Nanobody variants against a PadR family regulator

The target was a PadR family DNA-binding transcriptional regulator from Bacillota, or possibly one domain of it: MKLKFKSGRHAPSFVLLMLAEEPAYGGLLLEKFEKRVPYNRMDSAATYRVLKELEKCGAIESYWDTPLSGRPKKWYRITAYGWDLLEEFKEDIYQSLRGLEFFLEMYRDIKKERREP

The starting binder was a 125-residue nanobody: QVQLQESGGGLVQPGGSLRLSCAASGFTFSDYHMSWVRQAPGEGREWVSYINKNSNRIFYADSVKGRFTIARDNVKNTLYLLMDSLKSDDTAVYYCARHIRVRGSTSLPGIEPVWGQGTQVTVSS

In silico complex, binder last:
């Protein structure tokens, strides 16, 4: 049995972060997650669901790119509001990191006091 | 009881000016990022301008840049859109929109902006 969590707590944060770097279409985002994000938990369904939610709230917008060759693709780009939302996501990530650091510090302190291996 | 109430629309001649207001109530206005959007007859909604909660990030659509000015008064809980050099293409219902906030939550918000009732701007010669 494979333990599987829902798409990571910060899935919208990572999608928005990638789009802040440069516009992308869904397939490109999936490739970027696989190659660049440690412990990536984003699958295709989660990625497209997050894209729809971010577009619904106005953090990203879509457009059709008309390349010189090939079929048009639906691209996404971050909006002005999206940049402020990204800042809020950054702050939430900092809070999460502080919680994780507390856990590790407490674990270390407990092992030190109890002198257990 | 979140409420957004737009006012200040009307009929003007090309080249004229209008000042739209959006009175906010039922929430802490200064905590929220705001936009103006417009919708012409038979068209989809078009984002016009954006201002963040503390007014240090302001954006305009290319179609209105240089002619429109967004502002907010966090004491009076009011959003403004100053419209100059109006053209017939600016004829639309104008809405103010309250963007959602992620306050201590990591979940995708999933909530559309809160919209007002709109105010009609008509530019005709």
């Amino acid at each position: 049995m494979k333990l599987k969590f829902k798409s990571g707590r910060h899935a919208p944060s990572f999608v928005l972060l990638m789009l802040a770097e440069e516009p992308a279409y869904g397939g490109l985002l999936l490739e970027k997650f696989e190659k660049r994000v440690p412990y990536n938990r984003m699958d295709s369904a989660a990625t497209y669901r997050v894209l729809k939610e971010l577009e619904k709230c106005g953090a990203i917008e879509s457009y059709w790119d008309t390349p010189l060759s090939g079929r048009p693709k639906k691209w996404y780009r971050i909006t002005a509001y999206g940049w402020d939302l990204l800042e809020e996501f950054k702050e939430d990530i900092y809070q999460s990191l502080r919680g994780l650091e507390f856990f590790l510090e407490m674990y270390r302190d407990i092992k030190k006091e109890r002198r257990e291996p | 009881q979140v409420q957004l109430q737009e006012s200040g629309g009307g009929l003007v001649q090309p080249g004229g000016s209008l000042r739209l207001s959006c009175a906010a109530s039922g929430f802490t206005f200064s905590d929220y990022h705001m936009s103006w959007v417009r919708q012409a007859p038979g068209e989809g909604r078009e984002w016009v301008s954006y201002i963040n909660k503390n007014s240090n990030r302001i954006f305009y659509a290319d179609s209105v840049k240089g002619r429109f000015t967004i502002a907010r008064d966090n004491v009076k809980n009011t959003l403004y859109l100053l419209m100059d050099s109006l053209k017939s293409d600016d004829t639309a219902v104008y809405y103010c929109a309250r963007h959602i906030r992620v306050r201590g939550s990591t979940s995708l918000p999933g909530i559309e902006p809160v919209w007002g009732q709109g105010t009609q701007v008509t530019v005709s010669s």

The site was mostly helical. Binder H33, Y50, R57, F59 and H99 gathered around target A80, Y81, D84 and E88, while the rest of CDR3 also reached target R9, P12, E53, K56, C57 and F89. Numbering is sequential along each chain and follows no antibody scheme. All structures and changes in binding were computed, not measured.

With H99M/P109S, predicted binding went up sharply. Methionine at binder position 99 lay against target Y81, as histidine had, while position 109 traded a faint contact with target C57 for one with E53. Binder E112 gained a salt bridge to target K56, though Y50 lost its packing against target D84. Removing proline may have let CDR3 settle differently, but the pair did not separate the two effects. This mutant became the parent sequence.

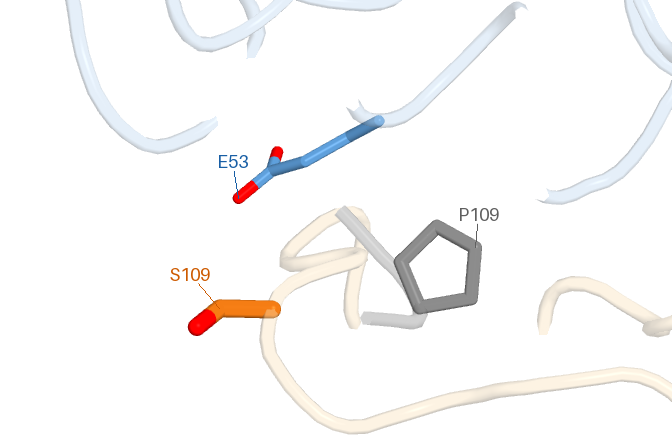
P109S near target E53, with the old binder laid onto the new pose; the old side chain is gray, the new one orange and target residues blue. Here and below, any dashes link polar atoms that lie close in one sampled model; some don't hold up in repeat predictions, and the text doesn't count them.

Against the target, the Y50M mutant was predicted to perform far worse than the parent sequence and was dropped. Binder Y50 had rested against target A80 and Y81 and hydrogen-bonded to D84. The mutant could not be placed reliably, plausibly because methionine offers neither the flat ring nor the hydroxyl.

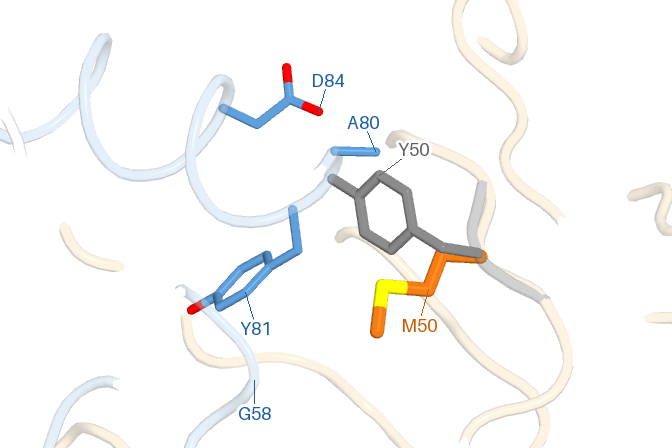
Y50M laid onto the earlier design's pose, with target G58, A80, Y81 and D84.

Grafting N52M/I100V onto the parent sequence greatly loosened its modelled grip, and neither mutation was kept. Binder N52 had hydrogen-bonded to target D84, and the I100 backbone to target Y81. No dependable pose emerged. Valine could in principle keep a backbone bond, so losing the asparagine amide seemed the likelier cause, though this was not isolated.

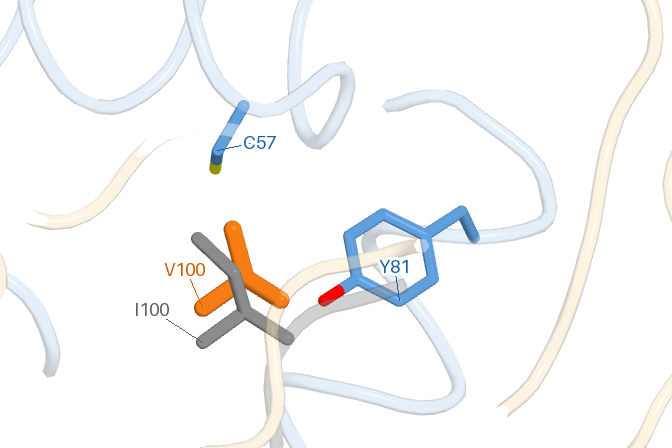
I100V with target C57 and Y81.

Once the binder acquired S105G, the complex was expected to be about as stable as before. Serine had only grazed target R9, whereas glycine made a backbone hydrogen bond to target D92. Added flexibility may have offset the new bond. The parent sequence retained serine.

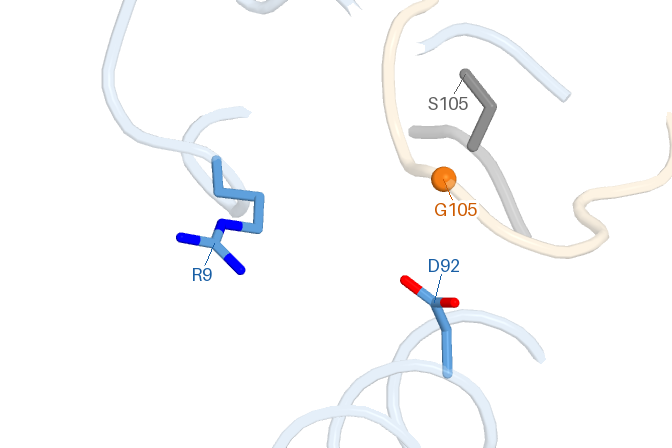
S105G with target R9 and D92.

For G104Q/I111L, computed binding rose. Binder I111 had lacked a steady contact, but leucine, which branches farther from the backbone, packed against target C57. Position 104 gave up its backbone hydrogen bond to target R9, and glutamine only brushed R9, D92 and Q95. The pose shifted, and the backbones of binder R103 and T106 now bonded to R9. Either mutation could have driven the gain, and both entered the parent sequence.

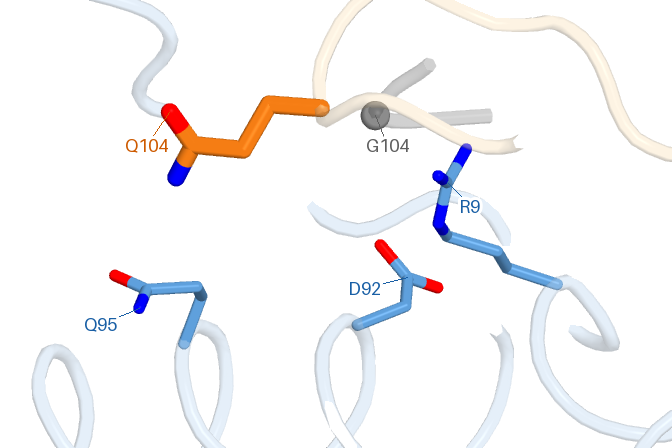
G104Q with target R9, D92 and Q95.

The H33S/M99N form fared far worse than the parent sequence in the prediction and was set aside. Binder H33 had leaned on target D84 and hydrogen-bonded to E88, while M99 had covered target Y81. The mutant had no trustworthy pose. The smaller polar side chains probably could not fill the same space, but their shares of the loss were unknown.

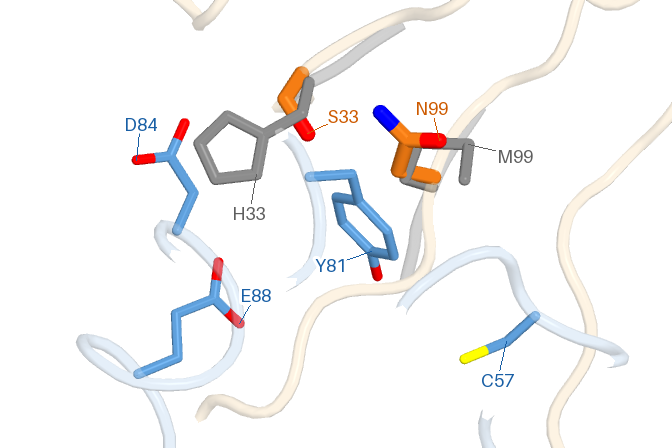
H33S/M99N with target C57, Y81, D84 and E88.

Adding M99H/I100G to the parent sequence left its predicted grip about unchanged. Binder H99 kept the packing against target Y81 and added a hydrogen bond to the target C57 backbone. Position 100 lost its backbone bond to Y81 and now scarcely met it. A gain and a loss may have cancelled, and the pair was not carried forward.

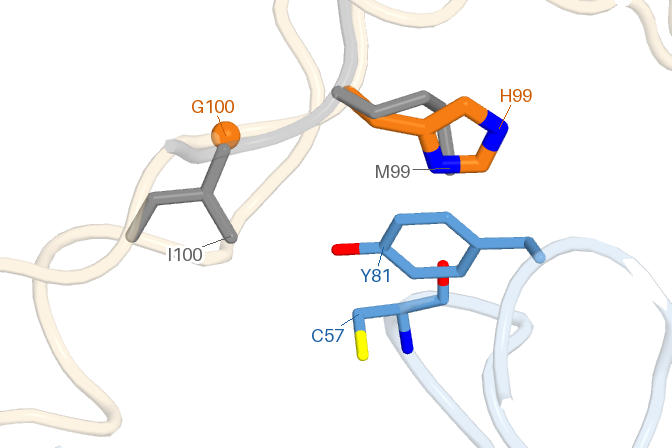
M99H/I100G with target C57 and Y81.

When the binder took on H33G/L108I, the modelled complex was less stable, so the parent sequence stood. Glycine lost the histidine's contacts with target D84 and E88, and binder N52 also let go of D84. Binder L108 had lain against target R9 and F89, whereas isoleucine met P12 instead. Either the emptied space by the acidic residues or the altered branching could have been responsible.

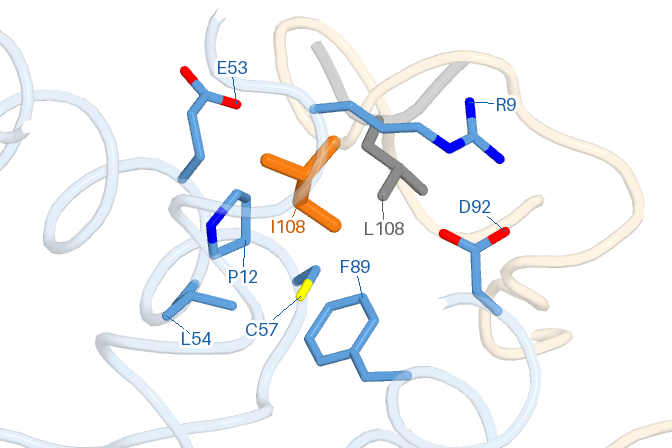
L108I with target R9, P12, E53, L54, C57, F89 and D92.

With R101H/T106Q, predicted binding stayed roughly level. Histidine lost the salt bridge from binder R101 to target E88, but binder K53 formed one with E88, perhaps compensating. Q106 kept threonine's backbone hydrogen bond to target R9, a type of contact that needs no particular side chain. Neither mutation was adopted.

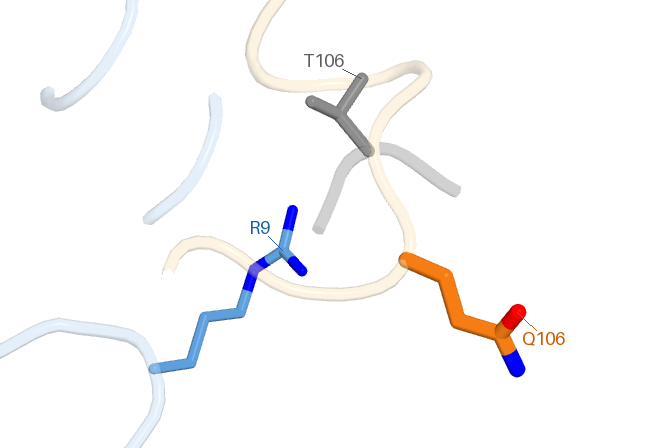
T106Q with target R9.

Against the target, the R101L/G110E mutant was computed to be on a par with the parent sequence, which remained in place. Leucine gave up the salt bridge to target E88 and only skimmed it, again suggesting that binder R101 was dispensable. Position 110 hardly touched target E53 as either glycine or glutamate, which may explain why a like charge was tolerated.

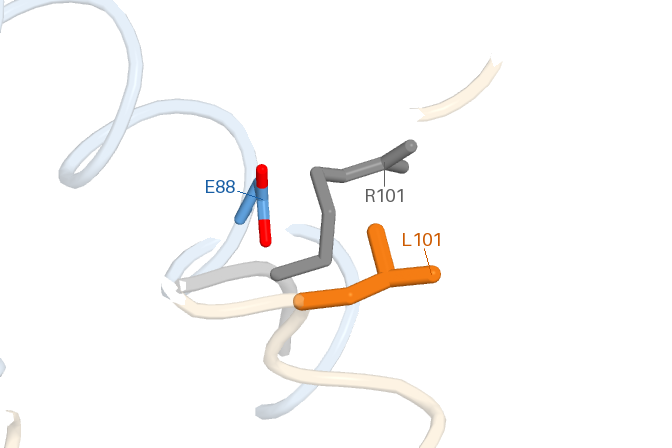
R101L with target E88.

Introducing M99H alone improved the predicted grip, and this mutant became the parent sequence. Both side chains packed against target Y81, where an aromatic histidine may fit better. Binder Y50 regained its packing against target D84, but it had also done so in mutants that brought no gain, so the contacts did not fully explain the result. In hindsight, P109S probably drove the first improvement and I100G probably masked the benefit of histidine.

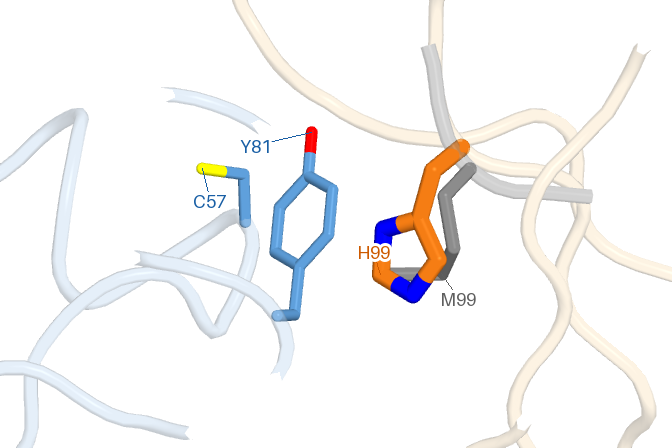
M99H with target C57 and Y81.

With Y50I/H99L in the binder, the complex was expected to be far less stable, and the pair was rejected. Binder Y50 had contacted target A80, Y81 and D84, and H99 had met Y81. No reliable pose remained. Two rings and the hydroxyl that bonded to D84 were gone, suggesting that hydrophobic bulk alone did not satisfy this patch.

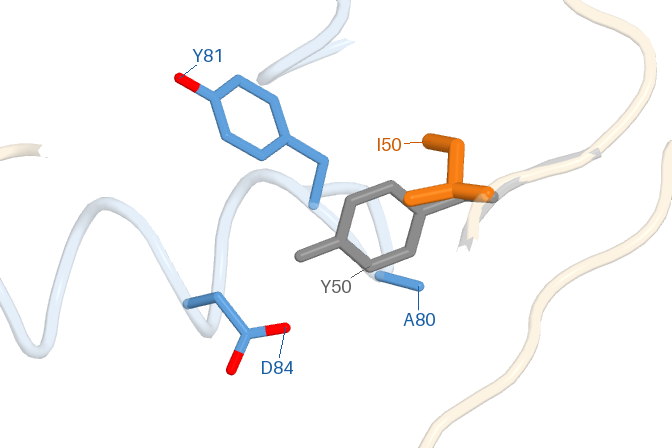
Y50I laid onto the earlier design's pose, with target A80, Y81 and D84.

For S109N/L111N, computed binding fell steeply. Binder L111 had nestled against target L54 and C57, but asparagine only grazed E53 and C57. Position 109 lost its light touch on target E53. The pose moved, and binder R103 and T106 lost their backbone bonds to target R9. A polar amide probably suited the nonpolar patch poorly, although S109N may have contributed. Both were discarded.

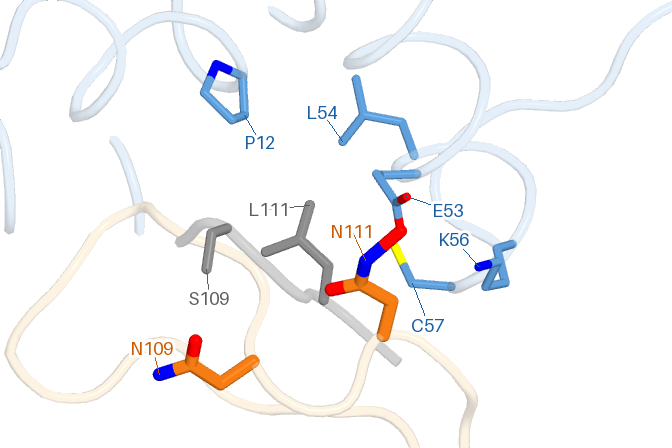
S109N/L111N with target P12, E53, L54, K56 and C57.

The H33D/Q104G form was predicted to perform far worse than the parent sequence and was not kept. In place of a histidine bonded to target E88, aspartate put a negative charge close to target D84. Binder position 104 lost the backbone bond to target R9 that it made in this parent, as did R103. Repulsion was a plausible cause, but the glycine could not be cleared.

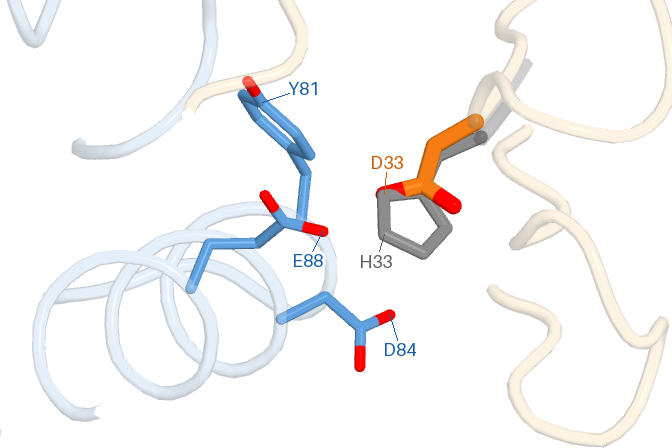
H33D with target Y81, D84 and E88.

Placing I100Y/G110Y on the parent sequence loosened its modelled grip, and the pair was left out. Both binder positions had made only glancing contacts. Y100 now formed a backbone hydrogen bond to target Y81, and Y110 reached target K2. However, binder Y50 lost its packing against target D84, and R103 and Q104 lost their bonds to target R9. The bulky rings may have displaced more useful contacts than they added.

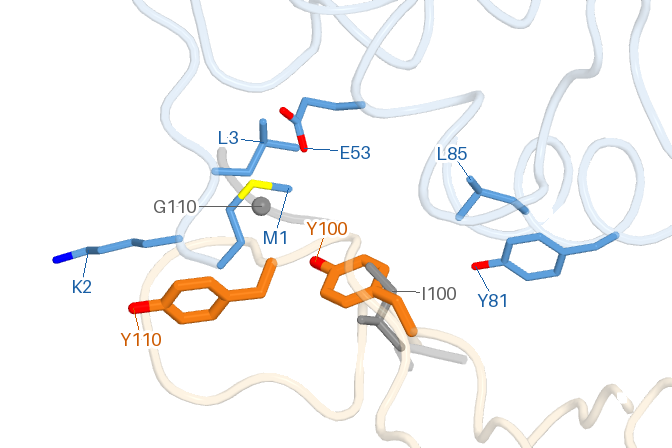
I100Y/G110Y with target M1, K2, L3, E53, Y81 and L85.

The best design overall carried G104Q/P109S/I111L, with H99 restored, and was predicted to bind far better than the start: QVQLQESGGGLVQPGGSLRLSCAASGFTFSDYHMSWVRQAPGEGREWVSYINKNSNRIFYADSVKGRFTIARDNVKNTLYLLMDSLKSDDTAVYYCARHIRVRQSTSLSGLEPVWGQGTQVTVSS

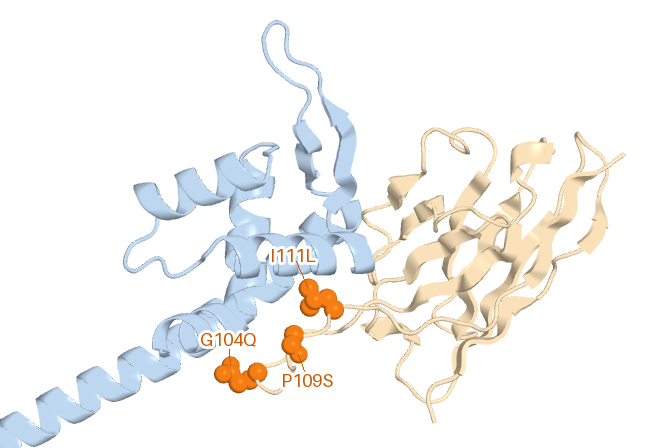
The final complex, with the target pale blue, the binder pale orange and side chains that differ from the start as orange spheres.

The predictions favored rings and hydrogen-bond donors against target A80, Y81, D84 and E88. Single mutations supported tyrosine at binder position 50 and histidine at 99, while the case for H33 and N52 rested on paired changes. Binder R57 and E112 formed salt bridges with target D84 and K56, respectively, but were never varied. In CDR3, the favored arrangement had serine at 109, L111 against target L54 and C57, L108 against target R9 and F89, and backbone bonds to R9. Binder positions 101, 105 and 106 appeared tolerant. The predictions argued against aliphatic replacement of Y50 and, less directly, against small or acidic residues at 33, a polar residue at 111, and bulky rings at 100 and 110 together.